# Side-chain replacements in a minibinder against a P-II family nitrogen regulator

The target was a P-II family nitrogen regulator from Desulfuromonadia.

Target sequence: MKLVEAIIKPAKVDEVKLALEEMGVEEIMETEVITHNHSCEGTMTYRGARYVVDMITRVRVDVVAADDLVAKVVKAIRGIAETGRREDCRILVLDYVEAY

Starting binder sequence: GPEVSLRLRIIAAGSRYALQPVVRVPRALLEEGDPALKDFAEAVVAFVREPEGVPEPDAERVEIYDADTDEPLAVIERRDGVSRISPPDPSMQ

Predicted complex (target, then binder):
């Protein structure tokens, strides 16, 4: 089994959770996170001036998935949460030694 | 010129998370008065929420703080489709 950890936009969380539940994922954990100094800049234009918008809220979704399900989980999350900007959907697949 | 960092706390009906962006602005923006601050804050809200294919409810409440001191500066509340800016209320203390 592996840990799949995705950092996604808050507006995508409910759709991702539903898709994973339909695949038989039993445990989904979510954590609010604040992002700083991301590689992609949040720059707003207002009255012809540019403003950097920082401390953008994201949600970290953690799921434990069987090894043969991991690719399907990753594909489902990307299909829902990707926008073409890297900071909008970042996924790690982690091994672990033991779980109790 | 001199700048101030604003932290917004954006609350929408049915939203599970309050968005809390920080943006640095010229202090002159605050000196323009509440109508300018309201217009700017609403632009930030639109920027961080991004348009979606299915409409979401508008933000019900936007709290505005000095990001460095946590001093509450103003609150914007939407009622019946009308947004109004007012001084901070006790819940922001």
């Amino acid at each position: 089994m592996k840990l799949v950890e995705a950092i996604i936009k808050p507006a995508k969380v409910d759709e991702v959770k539903l898709a994973l539940e339909e695949m038989g994922v039993e445990e989904i954990m979510e954590t609010e996170v604040i992002t700083h100094n991301h590689s992609c800049e949040g720059t707003m234009t207002y009255r012809g001036a540019r403003y950097v918008v920082d401390m953008i809220t994201r949600v970290r979704v953690d799921v434990v998935a069987a090894d043969d399900l991991v690719a399907k989980v990753v594909k489902a999350i990307r299909g829902i949460a990707e926008t073409g900007r890297r900071e909008d959907c970042r996924i790690l697949v982690l091994d672990y030694v033991e779980a109790y | 010129g001199p700048e101030v960092s604003l932290r917004l706390r954006i609350i929408a009906a049915g939203s599970r998370y309050a968005l809390q962006p920080v943006v640095r602005v010229p202090r002159a923006l605050l000196e323009e008065g509440d109508p300018a601050l309201k217009d700017f804050a609403e632009a930030v809200v639109a920027f961080v929420r991004e348009p979606e294919g299915v409409p979401e409810p508008d933000a019900e409440r936007v709290e505005i703080y000095d990001a460095d001191t946590d001093e509450p500066l103003a609150v914007i509340e939407r009622r019946d489709g009308v947004s109004r800016i007012s001084p901070p209320d006790p819940s922001m203390q």

All structures and outcomes described here were predicted by computation, and none was measured experimentally.

## Val22Thr

When Val22Thr was made in the starting binder, which served as the first baseline, predicted binding stayed about the same. Val22, on the binder's second strand, formed a backbone-to-backbone hydrogen bond with target Asp54 and rested against target Met55. Threonine kept both interactions, probably because it has a similar branched shape and also suits a strand. The replacement was not retained.

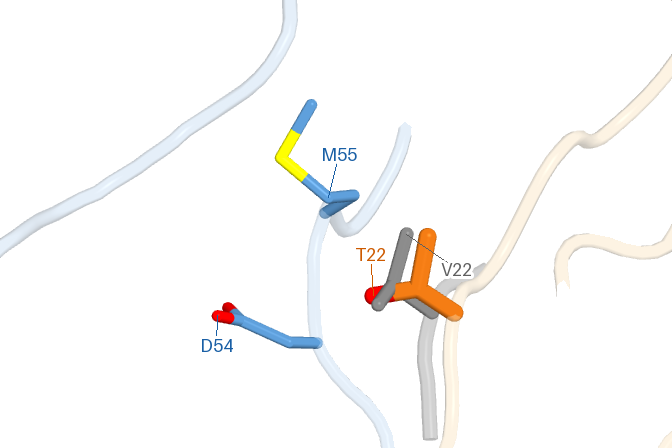
Val22Thr beside target Asp54 and Met55, with the old side chain in gray, the new one in orange and target residues in blue. Each close-up shows one of several predicted models, with close polar atoms joined by dashes; a bond that most other predictions lack is treated as absent in the text.

## Tyr17Leu

Relative to the baseline, Tyr17Leu lowered the predicted affinity. From a binder loop, Tyr17 had lain against target Pro10, Glu32 and Val59 and hydrogen-bonded to target Glu30. The variant could not be placed reliably on the target, so its contacts were unknown. Leucine lacks both the broad ring and the hydroxyl group, and either loss may have mattered. Tyrosine was kept.

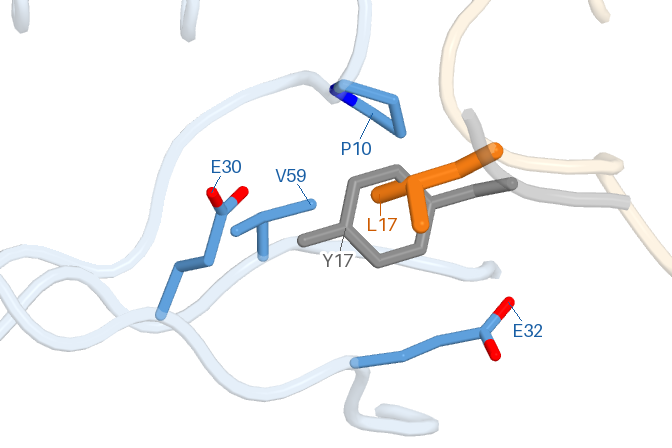
Tyr17Leu with target Pro10, Glu30, Glu32 and Val59.

## Phe47Trp

Phe47Trp brought no real departure from the baseline in computed affinity. Phe47, on the binder's second helix, covered target Gly42, Thr43, Met44 and Val53. Tryptophan preserved this packing, reached target Ile56 and Arg85, and hydrogen-bonded to the backbone of target Thr43, while its own backbone bonded to Arg85.

Elsewhere, binder Tyr17, Val23 and Val48 gained contacts with target Glu30, Val53 and Lys9, respectively. The contacts did not explain why this richer interface gave no advantage, and the baseline stood.

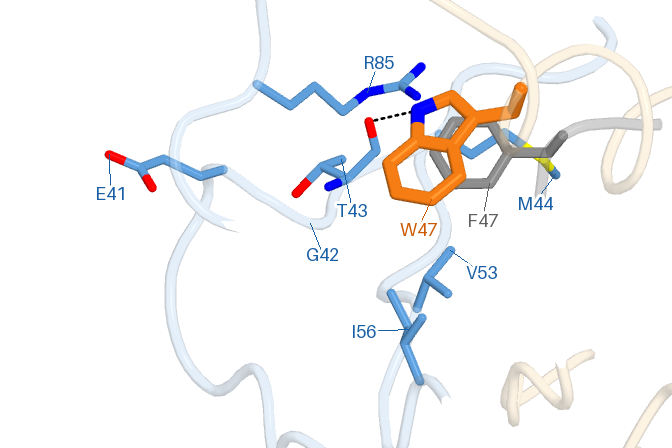
Phe47Trp with target Glu41 to Met44, Val53, Ile56 and Arg85.

## Asp80Gly+Arg84Thr

The variant Asp80Gly+Arg84Thr was predicted to be neutral for binding. Binder position 80 lay in a loop and position 84 on the fifth strand, and neither engaged the target consistently before or after replacement. Their charges apparently contributed little to the interface, and the pair was not carried forward.

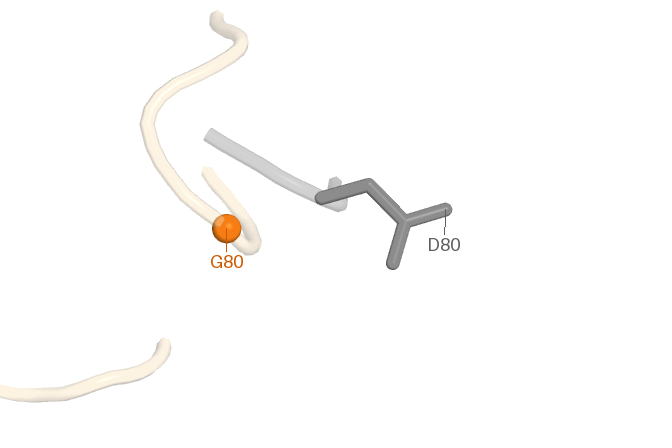
Asp80Gly, with no target residue near enough to be drawn.

## Val23Met

Compared with the baseline, Val23Met was expected to bind about equally well. On the binder's second strand, valine had touched target Tyr51, whereas the longer methionine met target Val53. Binder Pro26 gained a contact with Tyr51, so nonpolar packing seemed to have been redistributed without net benefit. Valine remained in place.

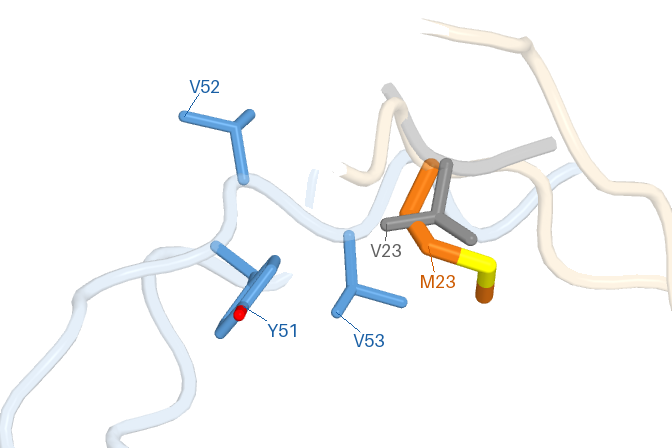
Val23Met with target Tyr51, Val52 and Val53.

## Val44Ile+Glu50Tyr

With Val44Ile+Glu50Tyr in the binder's second helix, modelled binding held roughly level. Isoleucine packed against target Met44 as valine had. Glu50 had formed salt bridges with target Lys9 and Arg85 while lying near the like charge of target Asp88, and tyrosine found no steady partner.

New packing joined binder Val23, Pro51 and Glu52 to target Val53, Arg85 and Thr83, respectively. This, along with relief of the repulsion, may have offset the lost salt bridges. Neither replacement was adopted.

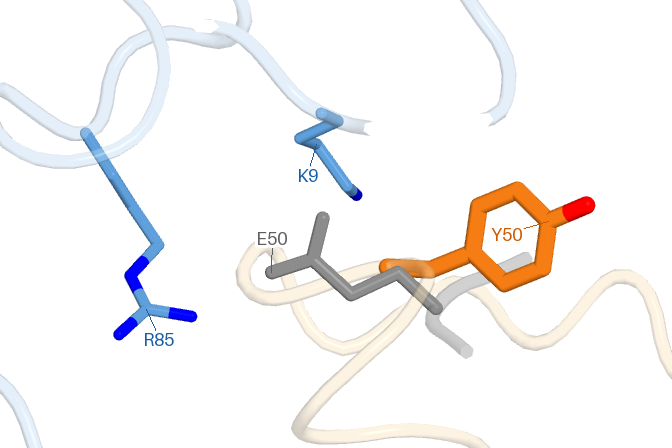
Glu50Tyr with target Lys9 and Arg85.

## Ala43Val

Ala43Val neither raised nor lowered the predicted affinity appreciably. Alanine, on the binder's second helix, contacted target Tyr46, and the bulkier valine also reached target Met44. However, the salt bridge between binder Asp39 and target Arg47 disappeared, possibly cancelling the added packing. The baseline kept alanine.

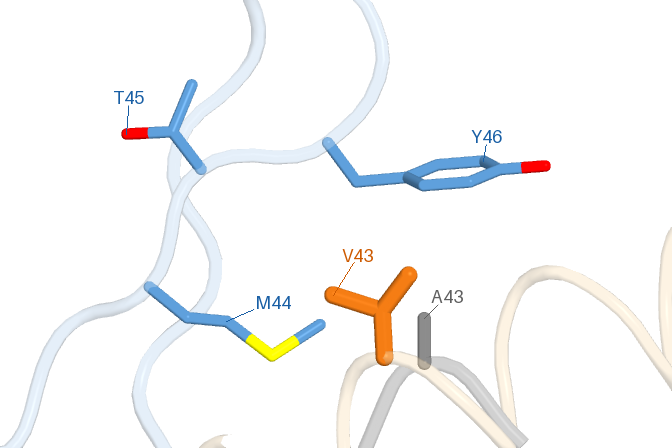
Ala43Val with target Met44, Thr45 and Tyr46.

## Phe47His

For Phe47His, computed affinity showed no clear departure from the baseline. The smaller, more polar ring still met target Met44 and Val53 but no longer covered target Gly42 and Thr43. Its backbone gained a hydrogen bond to target Arg85, while binder Asp39 lost its salt bridge with target Arg47.

Together with the tryptophan variant, this suggested that the helix position tolerated different rings that preserved contact with Met44 and Val53. Phenylalanine was retained.

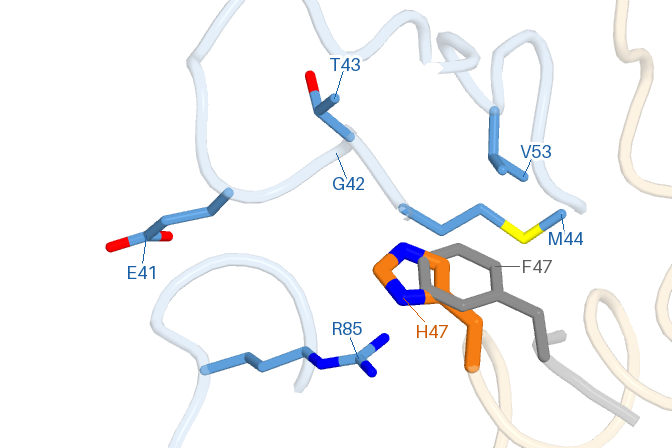
Phe47His with target Glu41 to Met44, Val53 and Arg85.

## Phe40Lys

Phe40Lys was predicted to be strongly destabilizing for binding. Phe40 had projected from the binder's second helix into a cluster formed by target Met44, Tyr46 and Tyr51. No dependable bound arrangement emerged for the variant. A charged amine was presumably a poor match for this largely nonpolar patch, where it would have to shed water without a compensating charge nearby. The replacement was discarded.

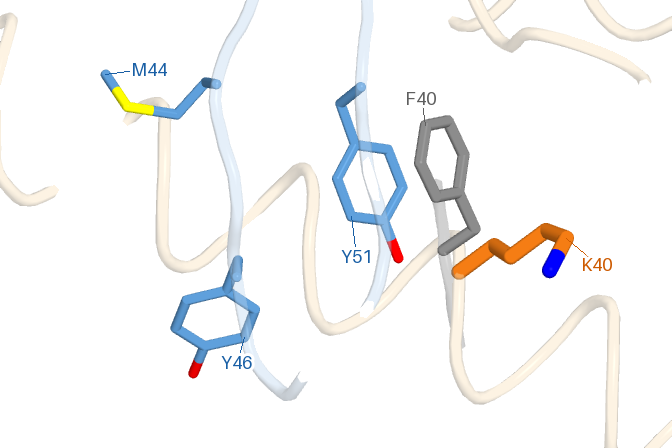
Phe40Lys with target Met44, Tyr46 and Tyr51.

## Pro21Ala+Asp39Glu

Against the baseline, Pro21Ala+Asp39Glu was predicted to bind better. On the binder's second strand, proline had only grazed target Val53, Asp54 and Met55, and alanine did much the same while also brushing target Ile56. On the second helix, Glu39 kept the salt bridge with target Arg47 but gave up aspartate's hydrogen bond and packing with target Tyr46.

The gains appeared near position 21. Binder Gln20 formed a backbone-to-backbone hydrogen bond with target Ile56 and packed against it, and the backbone of binder Ala18 bonded to target Thr57. Binder Leu19 and Val22 lost their respective packing with target Thr57 and Met55.

Proline restricts the backbone, so its removal may have allowed closer strand pairing, although neither replacement was tested alone. Both entered the new baseline.

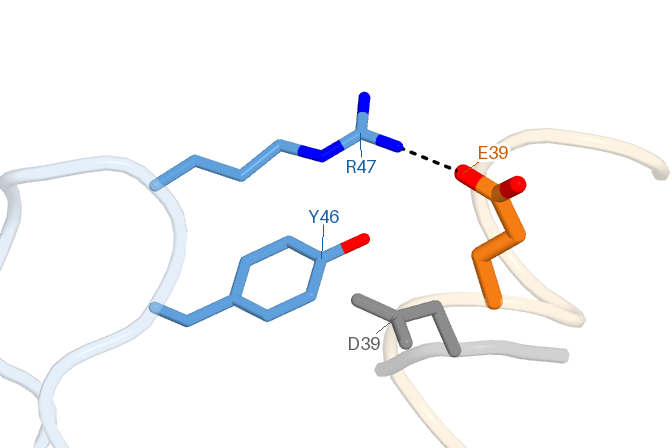
Asp39Glu with target Tyr46 and Arg47.

## Tyr65Phe

When Tyr65Phe was made in this new baseline, predicted binding barely moved. Neither ring, on the binder's third strand, made lasting contact with the target, so the lost hydroxyl group probably had no role in binding. The replacement was set aside.

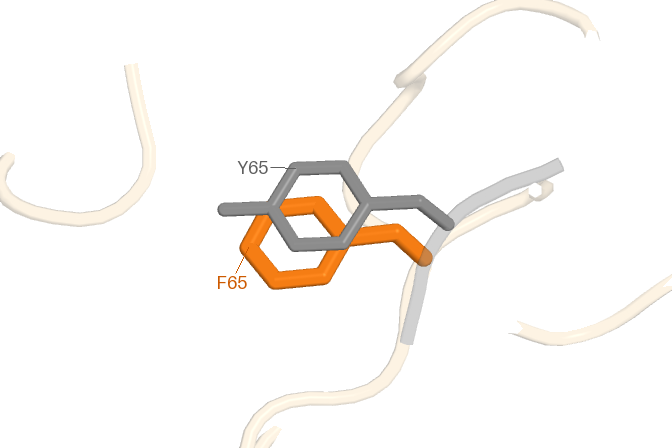
Tyr65Phe, with no target residue close enough to appear.

## Val22Trp+Val48Trp

Relative to the baseline, Val22Trp+Val48Trp greatly lowered the modelled affinity. Binder Val22 had paired its backbone with target Asp54 and, in this baseline, packed against target Ile56, while Val48 on the binder's second helix rested on target Met55.

The variant sat differently on the target. Trp22 met Met55 but lacked the backbone bond, and Trp48 only skimmed Ile56. The large rings probably did not fit where the compact valines had, though the effect could not be assigned to either alone. Both valines were kept.

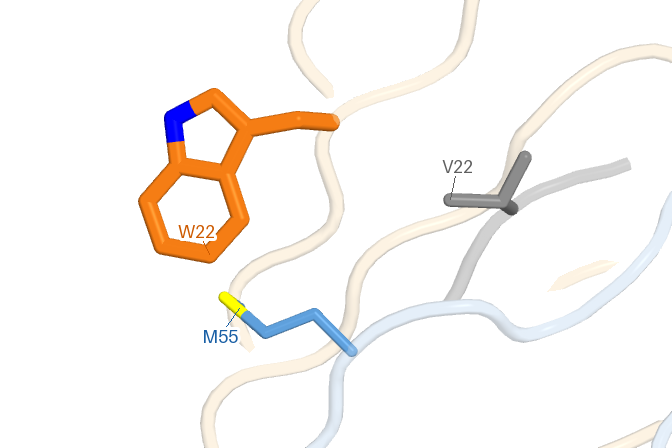
Val22Trp with target Met55, the old binder superimposed on the new pose.

## Pro51Arg

Pro51Arg produced a large improvement over the baseline in predicted affinity. Proline, in the binder's second helix, had made no steady target contact. Arginine packed against target Met55 and Arg85, and its backbone hydrogen-bonded to target Lys9. Neighbouring binder Glu52 exchanged its salt bridge with Lys9 for one with target Arg58 and also settled against Met55.

The long side chain and the release of proline's backbone constraint may both have helped, apparently outweighing the nearby positive charge of Arg85. The variant became the baseline.

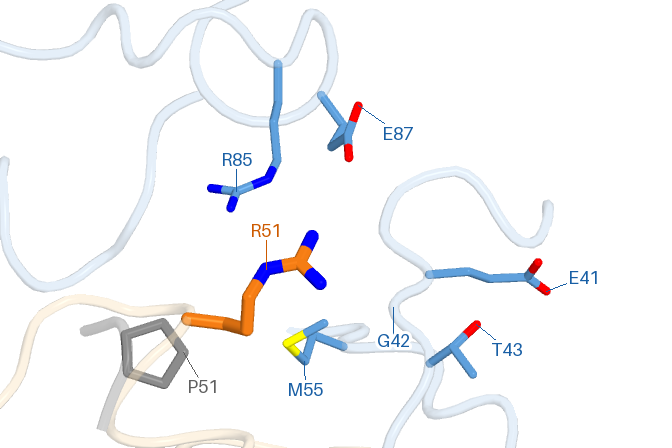
Pro51Arg with target Glu41 to Thr43, Met55, Arg85 and Glu87.

## Glu52Pro

The variant Glu52Pro was computed to be severely destabilizing for binding. Glutamate's salt bridge with target Arg58 and its packing against target Met55 vanished, and proline made no lasting contact in their place. Binder Arg51 also lost its backbone bond to target Lys9 and its contact with Met55.

Because proline lacks the amide hydrogen used in helical bonding, it may have distorted this part of the second helix as well as removing a useful charge. Glutamate was retained.

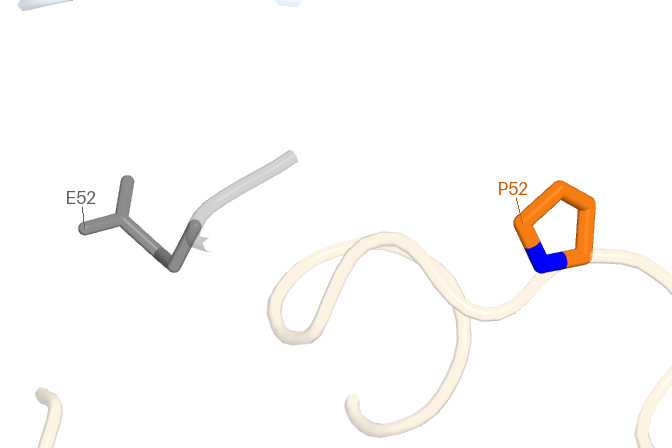
Glu52Pro, with the old binder superimposed on the new pose and no target residue near enough to be drawn.

## Ala21Thr

Ala21Thr was expected to bind about as well as the baseline. Alanine, on the binder's second strand, by now packed against target Met55. Threonine traded that contact for a hydrogen bond to the backbone of target Asp54, seemingly an even exchange, and alanine stayed.

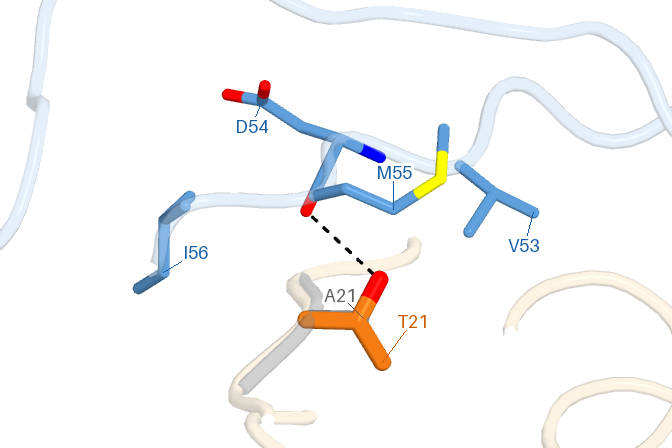
Ala21Thr with target Val53, Asp54, Met55 and Ile56.

## Arg16Tyr+Leu19Ala

With Arg16Tyr+Leu19Ala, predicted binding went down. Arg16, in a binder loop, had formed salt bridges with target Asp14 and Glu30 despite the nearby positive charge of target Lys17, whereas tyrosine held no steady contact. Leu19, on the binder's second strand, had packed against target Pro10, while the shorter alanine merely brushed target Thr57.

Lost charge pairing, lost nonpolar packing or both could have caused the decline. Neither replacement was kept.

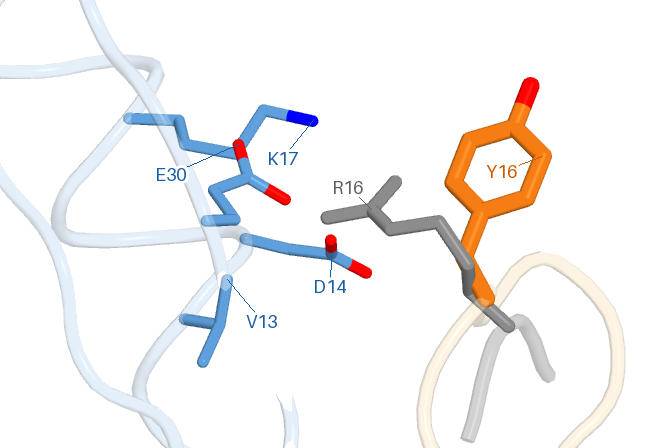
Arg16Tyr with target Val13, Asp14, Lys17 and Glu30.

## Arg24Glu+Phe40Ile

Arg24Glu+Phe40Ile left the predicted affinity close to that of the baseline. Position 24, on the binder's second strand, made only glancing contact with target Tyr51 and Val52 whichever charge it carried. Binder Ile40 kept phenylalanine's contacts with target Tyr46 and Tyr51 but not with Met44. Binder Ala43 picked up target Met44 and binder Val44 reached target Val53, while binder Glu52 lost its packing against target Met55.

The contrast with lysine suggested that nonpolar character mattered more than aromaticity at position 40, although isoleucine was not tested alone. The pair was not adopted.

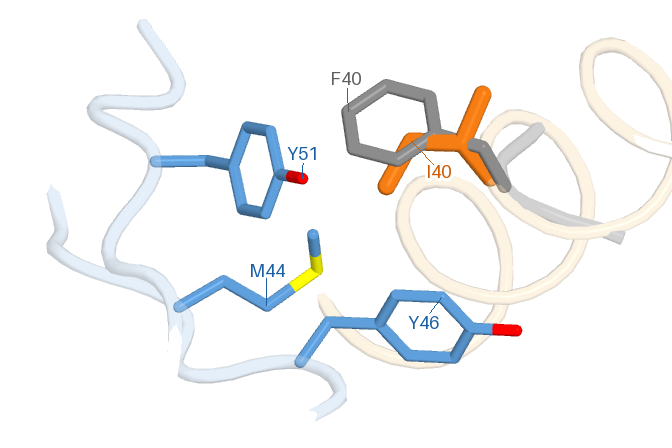
Phe40Ile with target Met44, Tyr46 and Tyr51.

## The resulting design

The best design overall carried Pro21Ala+Asp39Glu+Pro51Arg. It was predicted to bind far better than the starting binder, and its interface was modelled with confidence.

Final binder sequence: GPEVSLRLRIIAAGSRYALQAVVRVPRALLEEGDPALKEFAEAVVAFVREREGVPEPDAERVEIYDADTDEPLAVIERRDGVSRISPPDPSMQ

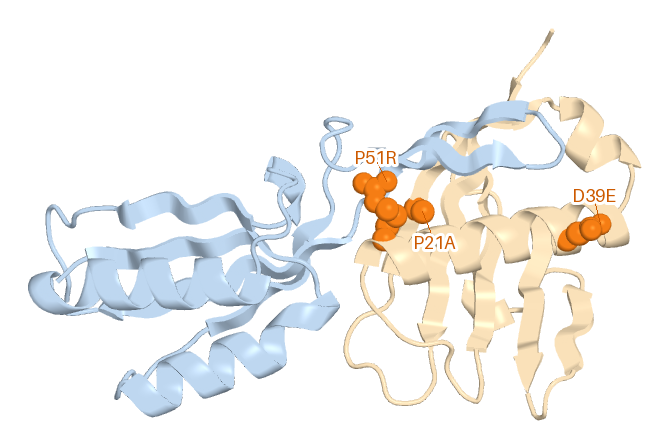
The whole final complex, with the target in pale blue, the binder in pale orange and the side chains that differ from the start as orange spheres.

## What the predictions favored against this target

The predictions favored a binder strand paired through the backbones of Gln20 and Val22 with target Ile56 and Asp54. Compact side chains suited this strand, with alanine or threonine at position 21 and valine or threonine at 22. Just before it, the favored residues were Arg16 facing acidic target Asp14 and Glu30, Tyr17 offering a ring and a hydrogen bond, and Leu19 against target Pro10, though Arg16 and Leu19 were tested only together.

On the binder's second helix, the predictions favored a sizeable nonpolar residue at position 40 against target Tyr46 and Tyr51. An acidic residue at 39 paired with target Arg47, and position 47 accepted several rings. The clearest gain came from arginine in place of proline at 51, which, together with binder Glu52, engaged target Lys9, Met55, Arg58 and Arg85.

Extra contacts alone did not ensure better predicted binding, and replacements away from the interface made little difference. The predictions argued against lysine at binder position 40, leucine at 17, proline at 52, simultaneous tryptophans at 22 and 48, and the joint loss of Arg16 and Leu19.